Interviewer: The target is the FKBP-type PPIase domain of trigger factor from Finegoldia magna: NDTVSINFKGFVDDKAFDGGEAEDYELVLGSHTFIPGFEEQIVGHNAGDEFDVNVKFPEDYHEDSLKGKDAKFECKINSIKEKVLP

The starting binder is a nanobody: QVQLQESGGGLVQAGGSLRLSCAGSGRFSDVPLIAWFRQAPGKEREFVSSITLRGGGTVYRDSVKGRFTIARDNAANAVYLQMNSLKPEDTAVYYCAALGFFRPPDYWGQGTQVTVSS

Co-folded model of the target and the binder:
């Protein structure tokens, strides 16, 4: 359950969409707080890596312009911190 | 588990303003985003605005851009929706919801009625 500091920017039909980007967001791997498939594509990358994550918005998503669409997120891992156990 | 409670709804004339509050409890600090949705009678629930609780992202549906402002107060575990220049078509029950990035909401509040009269 590592914590990853990540930058991401999402695209649908080659256009960036509102709310699709963040910088220095701390994602706890295994938290399942992102769209299914997102975290799985981060596993195996190192700090400093830049890569794409490809996912599909749910058909029942609340934003009509995004629901059911394939999305690509351009990602960068800034840092990785291992879970500290007490 | 996250608990959400809306407040601040009411009756207001067109052109008026209201501020909705969404009070959070439980594991509220773990939530990536809070969003407001609304539902008018006989219509589907629709997205209004969202805010990331860590970081700076806000999103607005086009019909409310420039009129509504979403803001957070992390010390109070609260999110606000300031609604200005209200129109009769803004009449709805407004719900706040907790969600992750790019996924449907996990938790909903009970809703607060907003009625805009002409």
């Amino acid at each position: 359950n590592d914590t990853v500091s990540i930058n991401f920017k999402g695209f649908v039909d080659d256009k960036a969409f509102d709310g699709g980007e963040a910088e220095d967001y701390e994602l706890v791997l295994g938290s399942h707080t992102f769209i299914p498939g997102f975290e799985e594509q981060i596993v195996g990358h190192n700090a400093g890596d830049e890569f794409d994550v490809n996912v599909k918005f749910p058909e029942d998503y609340h934003e009509d312009s995004l629901k059911g669409k394939d999305a690509k997120f351009e990602c960068k891992i800034n840092s990785i911190k291992e879970k500290v156990l007490p | 588990q996250v608990q959400l409670q809306e407040s601040g709804g009411g009756l207001v004339q067109a052109g008026g303003s209201l501020r909705l509050s969404c009070a959070g409890s439980g594991r509220f600090s773990d939530v990536p985003l809070i969003a407001w949705f609304r539902q008018a009678p006989g219509k589907e629930r629709e997205f209004v605005s969202s805010i990331t609780l860590r970081g700076g992202g806000t999103v607005y549906r086009d019909s409310v851009k420039g009129r509504f402002t979403i803001a957070r107060d992390n010390a109070a575990n609260a999110v606000y929706l300031q609604m200005n220049s209200l129109k009769p078509e803004d009449t709805a029950v407004y719900y706040c919801a907790a969600l992750g990035f790019f996924r449907p909401p996990d938790y909903w509040g009970q809703g607060t009625q907003v009625t805009v009269s002409s």

How does it sit on the target?

Designer: Every structure and outcome here is a computed prediction, with nothing measured in an assay. Numbering runs sequentially along each chain, with no antibody scheme. In CDR3, F101 lies against target F8, Y25 and F34 and makes backbone hydrogen bonds with T33 and I35. F102 sits among target F8, F17, G20, F34, I35, F57 and F73. R103 hydrogen-bonds to the backbone of target H32 and F34, and P104 rests on target P58.

In CDR1, P32 touches target T33. In CDR2, R54 hydrogen-bonds to target Y25 and V59 meets target D18. From the framework, K65 forms a salt bridge with that D18, while F37 and F47 contact target H62. Each candidate is compared with the parent sequence, meaning the best design so far.

Interviewer: Does R54S, in CDR2, bind more tightly than the parent sequence?

Designer: No, it is predicted to bind less tightly. Arginine hydrogen-bonds to target Y25, whereas serine makes no lasting contact, probably because it is too short to reach.

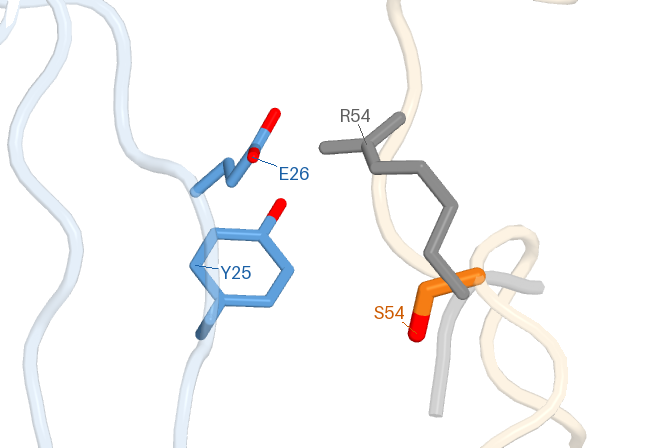
R54S beside target Y25 and E26, with the old side chain gray, the new one orange and the target's residues blue. In every panel, a dashed line is a polar contact in that particular model; the text counts only contacts that most of the models share.

Interviewer: Does F101L, in CDR3, leave the target more firmly bound?

Designer: No, less firmly in the prediction. Leucine keeps the backbone bonds and the contacts with target Y25 and F34, but misses F8. Binder R54 also loses its bond to target Y25, and binder F102 its contact with F34. A shorter, branched side chain may fill this space less well.

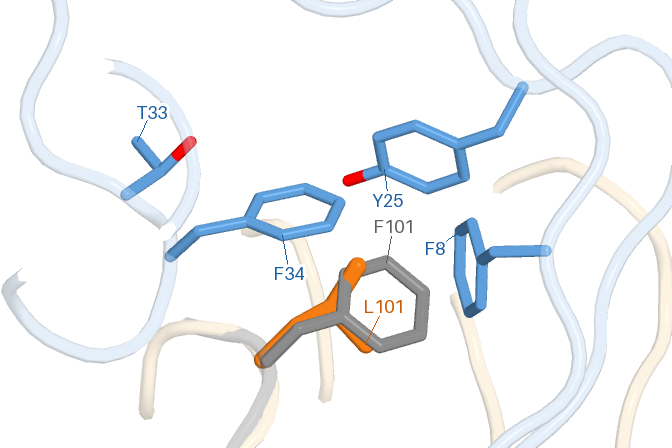
F101L with target F8, Y25, T33 and F34.

Interviewer: Can I order F102G, next door, without losing binding?

Designer: No, predicted binding drops sharply. Glycine only grazes target I35, F57, P58 and Y61, where the ring was surrounded by hydrophobic side chains. Binder F101 also trades target Y25 for G20. Removing the ring presumably leaves the pocket empty.

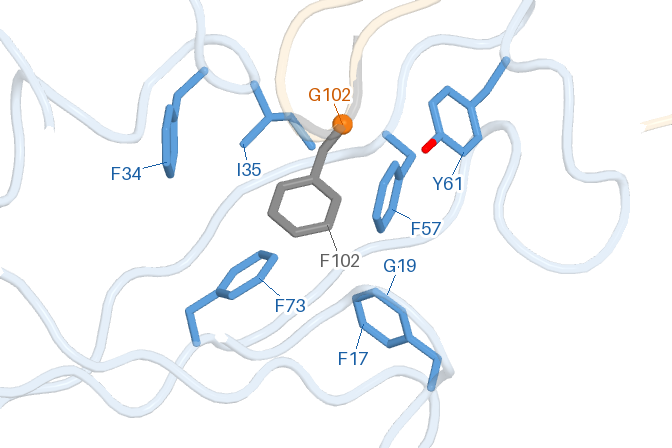
F102G with target F17, F34, I35, F57, Y61 and F73.

Interviewer: Does the CDR1 mutation P32L tighten binding?

Designer: No, the prediction is far weaker. The model cannot place this candidate reliably. Losing proline's contact with target T33 hardly explains that much, so its rigid ring may help shape the loop.

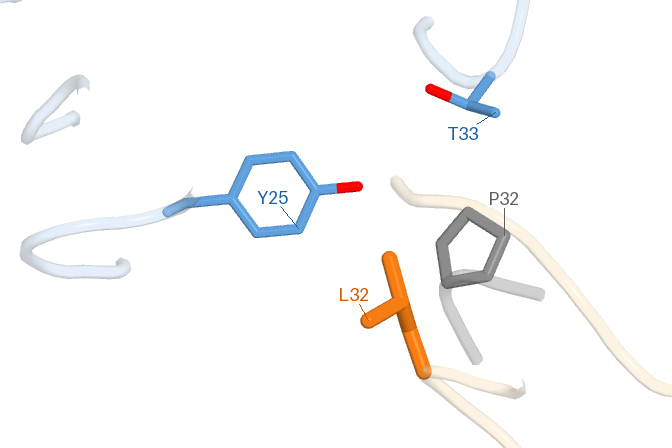
P32L near target Y25 and T33.

Interviewer: Is the target held more firmly with F101L/F102I?

Designer: No, much less firmly, as modelled, and with no dependable binding position. Both CDR3 rings that met target F8 and F34 become smaller, branched side chains. Leucine is already unfavorable alone, but the effect of isoleucine isn't isolated.

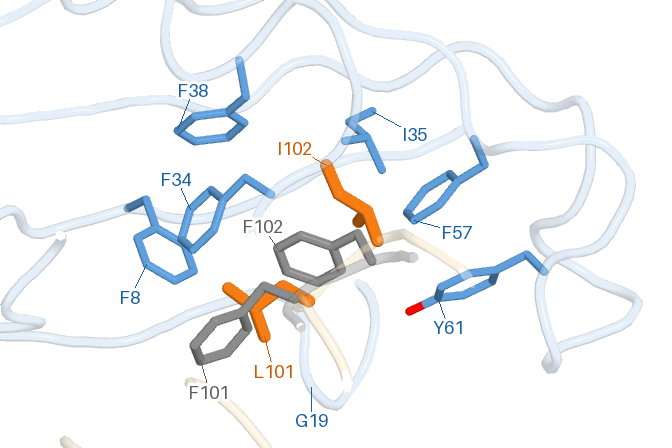
F101L/F102I with target F8, F34, I35, F38, F57 and Y61.

Interviewer: Is T52I/F101M, spanning CDR2 and CDR3, safe to order?

Designer: Yes, binding is predicted to improve, and this becomes the parent sequence. Methionine keeps the contacts with target F8, Y25 and F34, plus the backbone bonds. Being unbranched and flexible, it may reach where leucine cannot. I52 brushes target G19, E21 and Y25, where threonine had no stable contact. Meanwhile binder P32 eases off target T33, and binder F102 off F17 and F34. Neither mutation can be credited separately.

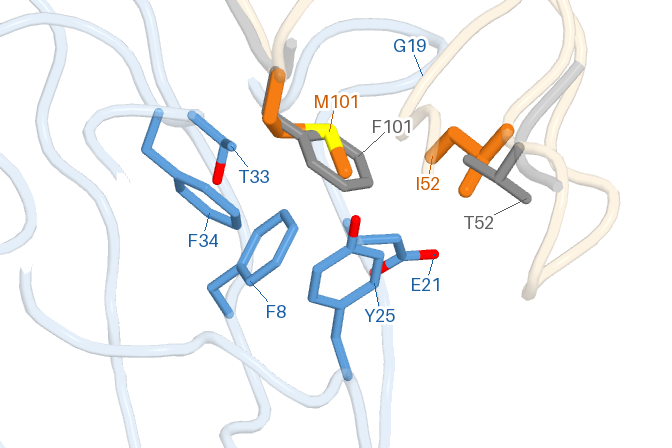
T52I/F101M with target F8, G19, E21, Y25, T33 and F34.

Interviewer: Does adding G57N in CDR2 make binding tighter?

Designer: No, it is predicted to be about as tight. Glycine makes no regular contact, and asparagine only skims target E21 and A22, without a hydrogen bond. Binder P32 regains target T33, but the mutation isn't kept.

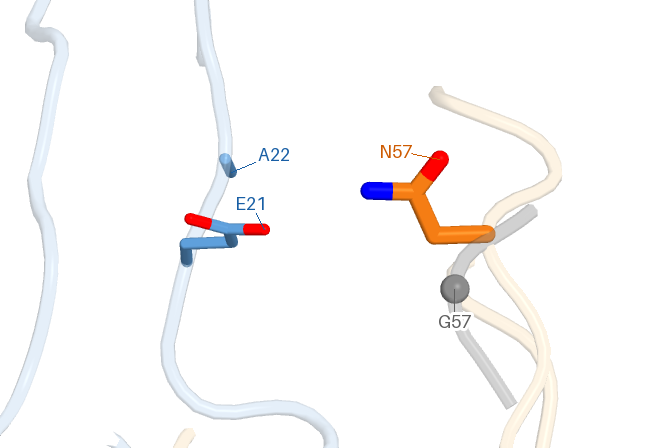
G57N beside target E21 and A22.

Interviewer: Would R54K/P105D, in CDR2 and CDR3, give a firmer hold?

Designer: No, the computed hold is far weaker, with no trustworthy arrangement of the complex. Lysine keeps the charge but lacks the flat guanidinium group of R54, which lay against and bonded to target Y25. Aspartate replaces a rigid proline that grazed target H62. Either or both could be responsible.

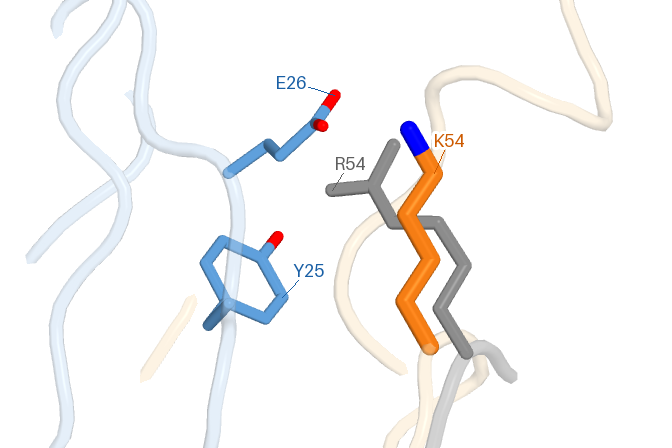
R54K near target Y25 and E26.

Interviewer: Can I order G100S, in CDR3, and keep binding?

Designer: No, binding is expected to drop. Serine presses on target T33, which glycine only brushed, while binder F102 gains target F34 and binder P104 gains D60. Those contacts don't explain the loss. Perhaps the loop needs a backbone shape that glycine adopts more easily.

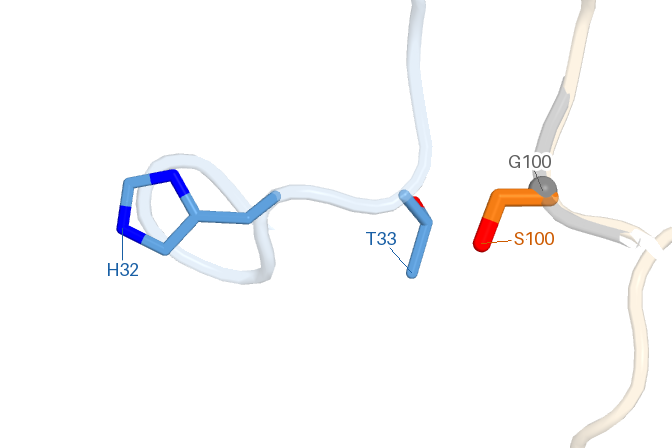
G100S beside target H32 and T33.

Interviewer: Does P32I/L99V, in CDR1 and CDR3, bind more tightly?

Designer: No, far less tightly by prediction, and its placement is uncertain. In the parent sequence, P32 only lightly touches target Y25 and T33, and L99 target H62. I suspect disturbed loop shapes, which would fit P32L, though the two mutations can't be separated.

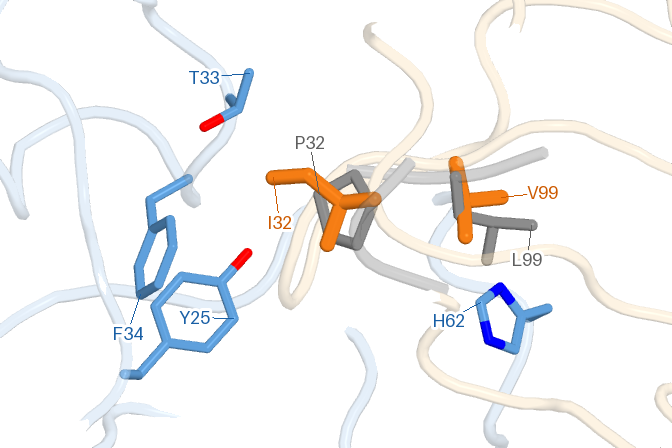
P32I/L99V with target Y25, T33, F34 and H62.

Interviewer: What about F102T: is the target bound more firmly?

Designer: No, predicted binding is much weaker, and the model finds no convincing fit. Small, polar threonine seems a poor substitute for a ring nestled against target F8, G20, I35, F57 and F73.

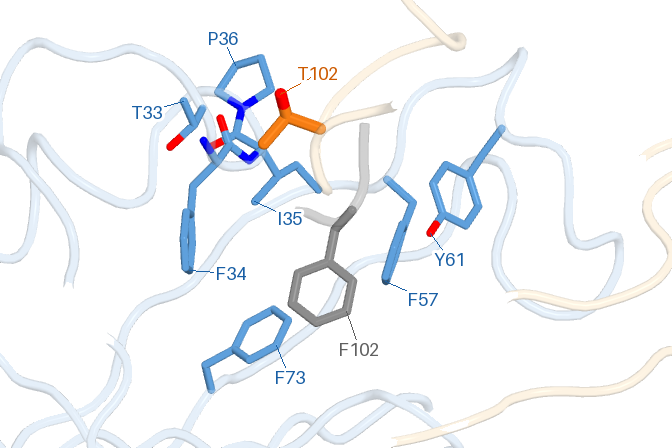
F102T laid onto the earlier design's pose, with target F34, I35, P36, F57, Y61 and F73.

Interviewer: Could I order R103Y, in CDR3, without sacrificing binding?

Designer: No, expect a large drop. Arginine lies along target F34, I35 and P36 and bonds to the F34 backbone. Tyrosine keeps only P36, and added contacts from binder P32 and P104 don't compensate. A stiff ring probably cannot follow this loop as a flexible chain does.

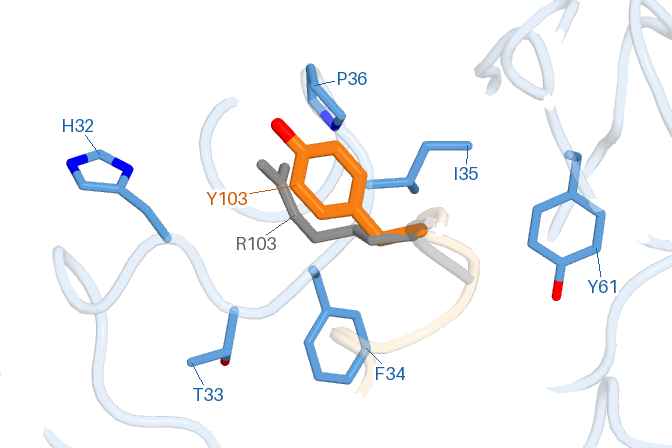
R103Y with target H32, T33, F34, I35, P36 and Y61.

Interviewer: Is F102V a tighter binder than the parent sequence?

Designer: No, it is modelled as far weaker, without a reliable docking position. Valine is hydrophobic but probably too small to span the pocket lined by target F8, I35, F57 and F73.

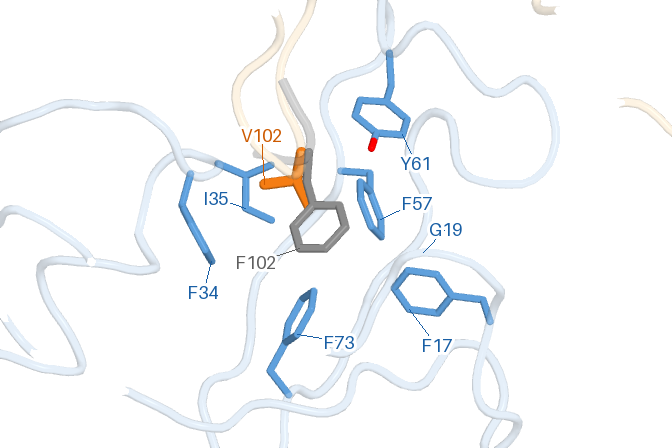
F102V with target F17, F34, I35, F57, Y61 and F73.

Interviewer: Does G55V, in CDR2, hold the target more firmly?

Designer: Yes, more firmly in the prediction, so it joins the parent sequence. Valine rests against target Y25, where glycine offered no consistent contact. Binder R54 gains a bond to the target E26 backbone, binder P32 regains T33, and binder F102 regains F17. Covering the tyrosine with a nonpolar group may settle the wider interface.

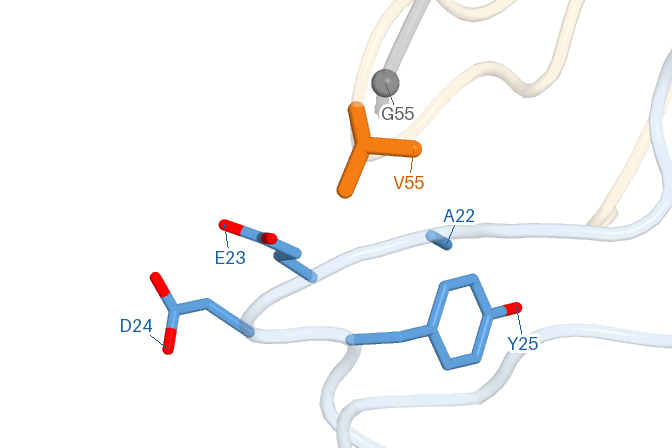
G55V beside target A22, E23, D24 and Y25.

Interviewer: With that parent sequence, can I safely order G57N?

Designer: Yes, binding is expected to improve, and the mutation is carried forward. Asparagine now hydrogen-bonds to the backbone of target E21, which glycine did not engage. Only G55V separates this from the earlier, neutral attempt, so valine may position CDR2 to let the amide reach.

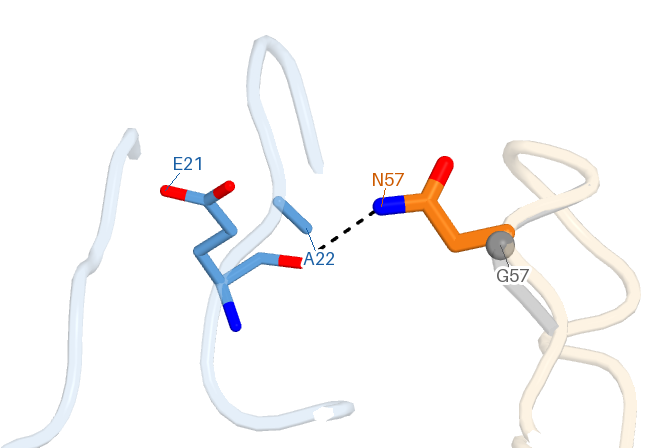
G57N with target E21 and A22.

Interviewer: Does P104W, in CDR3, bind more tightly?

Designer: No, much less tightly, the model predicts. Tryptophan contacts target Y61 and H62 in place of proline's partner, P58, and binder F102 loses target F17. The added bulk, or the loss of proline's rigidity, may shift the loop at the pocket.

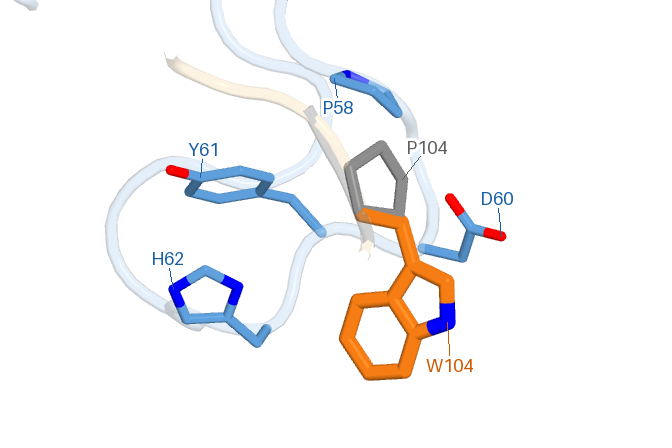
P104W with target P58, D60, Y61 and H62.

Interviewer: Does F102V give a firmer hold in the current parent sequence?

Designer: No, it is again predicted to be far weaker, with no credible placement. The new CDR2 contacts apparently cannot replace the ring's fit against target F8, F17, G20, I35, F57 and F73.

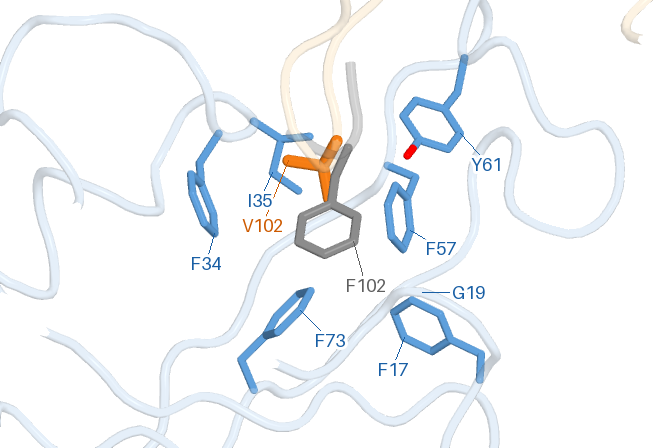
F102V among target F17, F34, I35, F57, Y61 and F73.

Interviewer: Can I order R103Q without worrying about binding?

Designer: Yes, predicted binding holds about steady, though the parent sequence stays. Glutamine lacks arginine's bond to the target F34 backbone but still lies against F34 and I35. Binder P104 gains target D60, and binder F102 loses F17. Set beside R103Y, this suggests that fitting along the loop matters more than the charge or that bond.

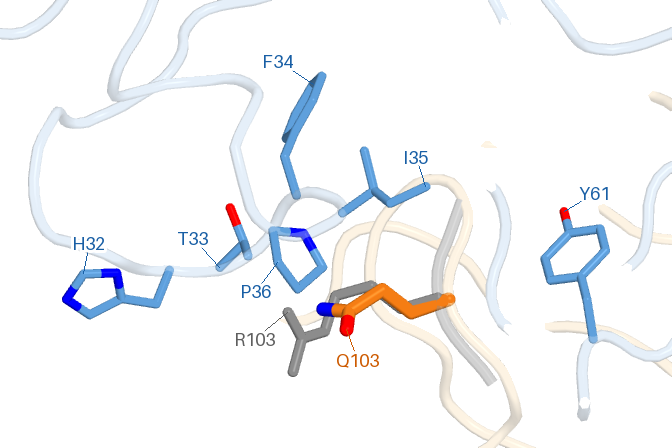
R103Q with target H32, T33, F34, I35, P36 and Y61.

Interviewer: Which design is best overall?

Designer: The one carrying T52I/G55V/G57N/F101M, which has a confidently modelled interface and is predicted to bind far better than the start: QVQLQESGGGLVQAGGSLRLSCAGSGRFSDVPLIAWFRQAPGKEREFVSSIILRVGNTVYRDSVKGRFTIARDNAANAVYLQMNSLKPEDTAVYYCAALGMFRPPDYWGQGTQVTVSS

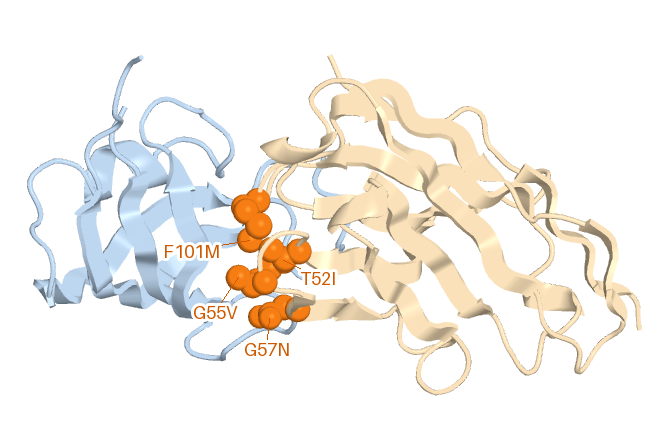
The whole final complex, with the target pale blue, the binder pale orange and side chains that differ from the start as orange spheres.

Interviewer: So what does this target want from a binder?

Designer: The predictions favor, above all, phenylalanine at binder position 102, filling the pocket of target F8, F17, I35, F57 and F73. Position 101 suits a long hydrophobic side chain, methionine or phenylalanine, that reaches target F8 while its backbone bonds to T33 and I35. Position 103 suits flexible arginine or glutamine along target F34 and I35.

In CDR2, they favor surrounding target Y25 with I52, R54 and V55, and adding backbone hydrogen bonds from R54 to target E26 and, with V55 present, from N57 to target E21. Binder F37 and F47 still meet target H62, and V59 meets D18, but no candidate tests them.

The predictions argue against smaller residues at binder position 102, leucine at 101, serine at 54, and bulky rings at 103 or 104. They also favor keeping binder P32, G100 and P104, which probably shape the loops that bring the other side chains to the target.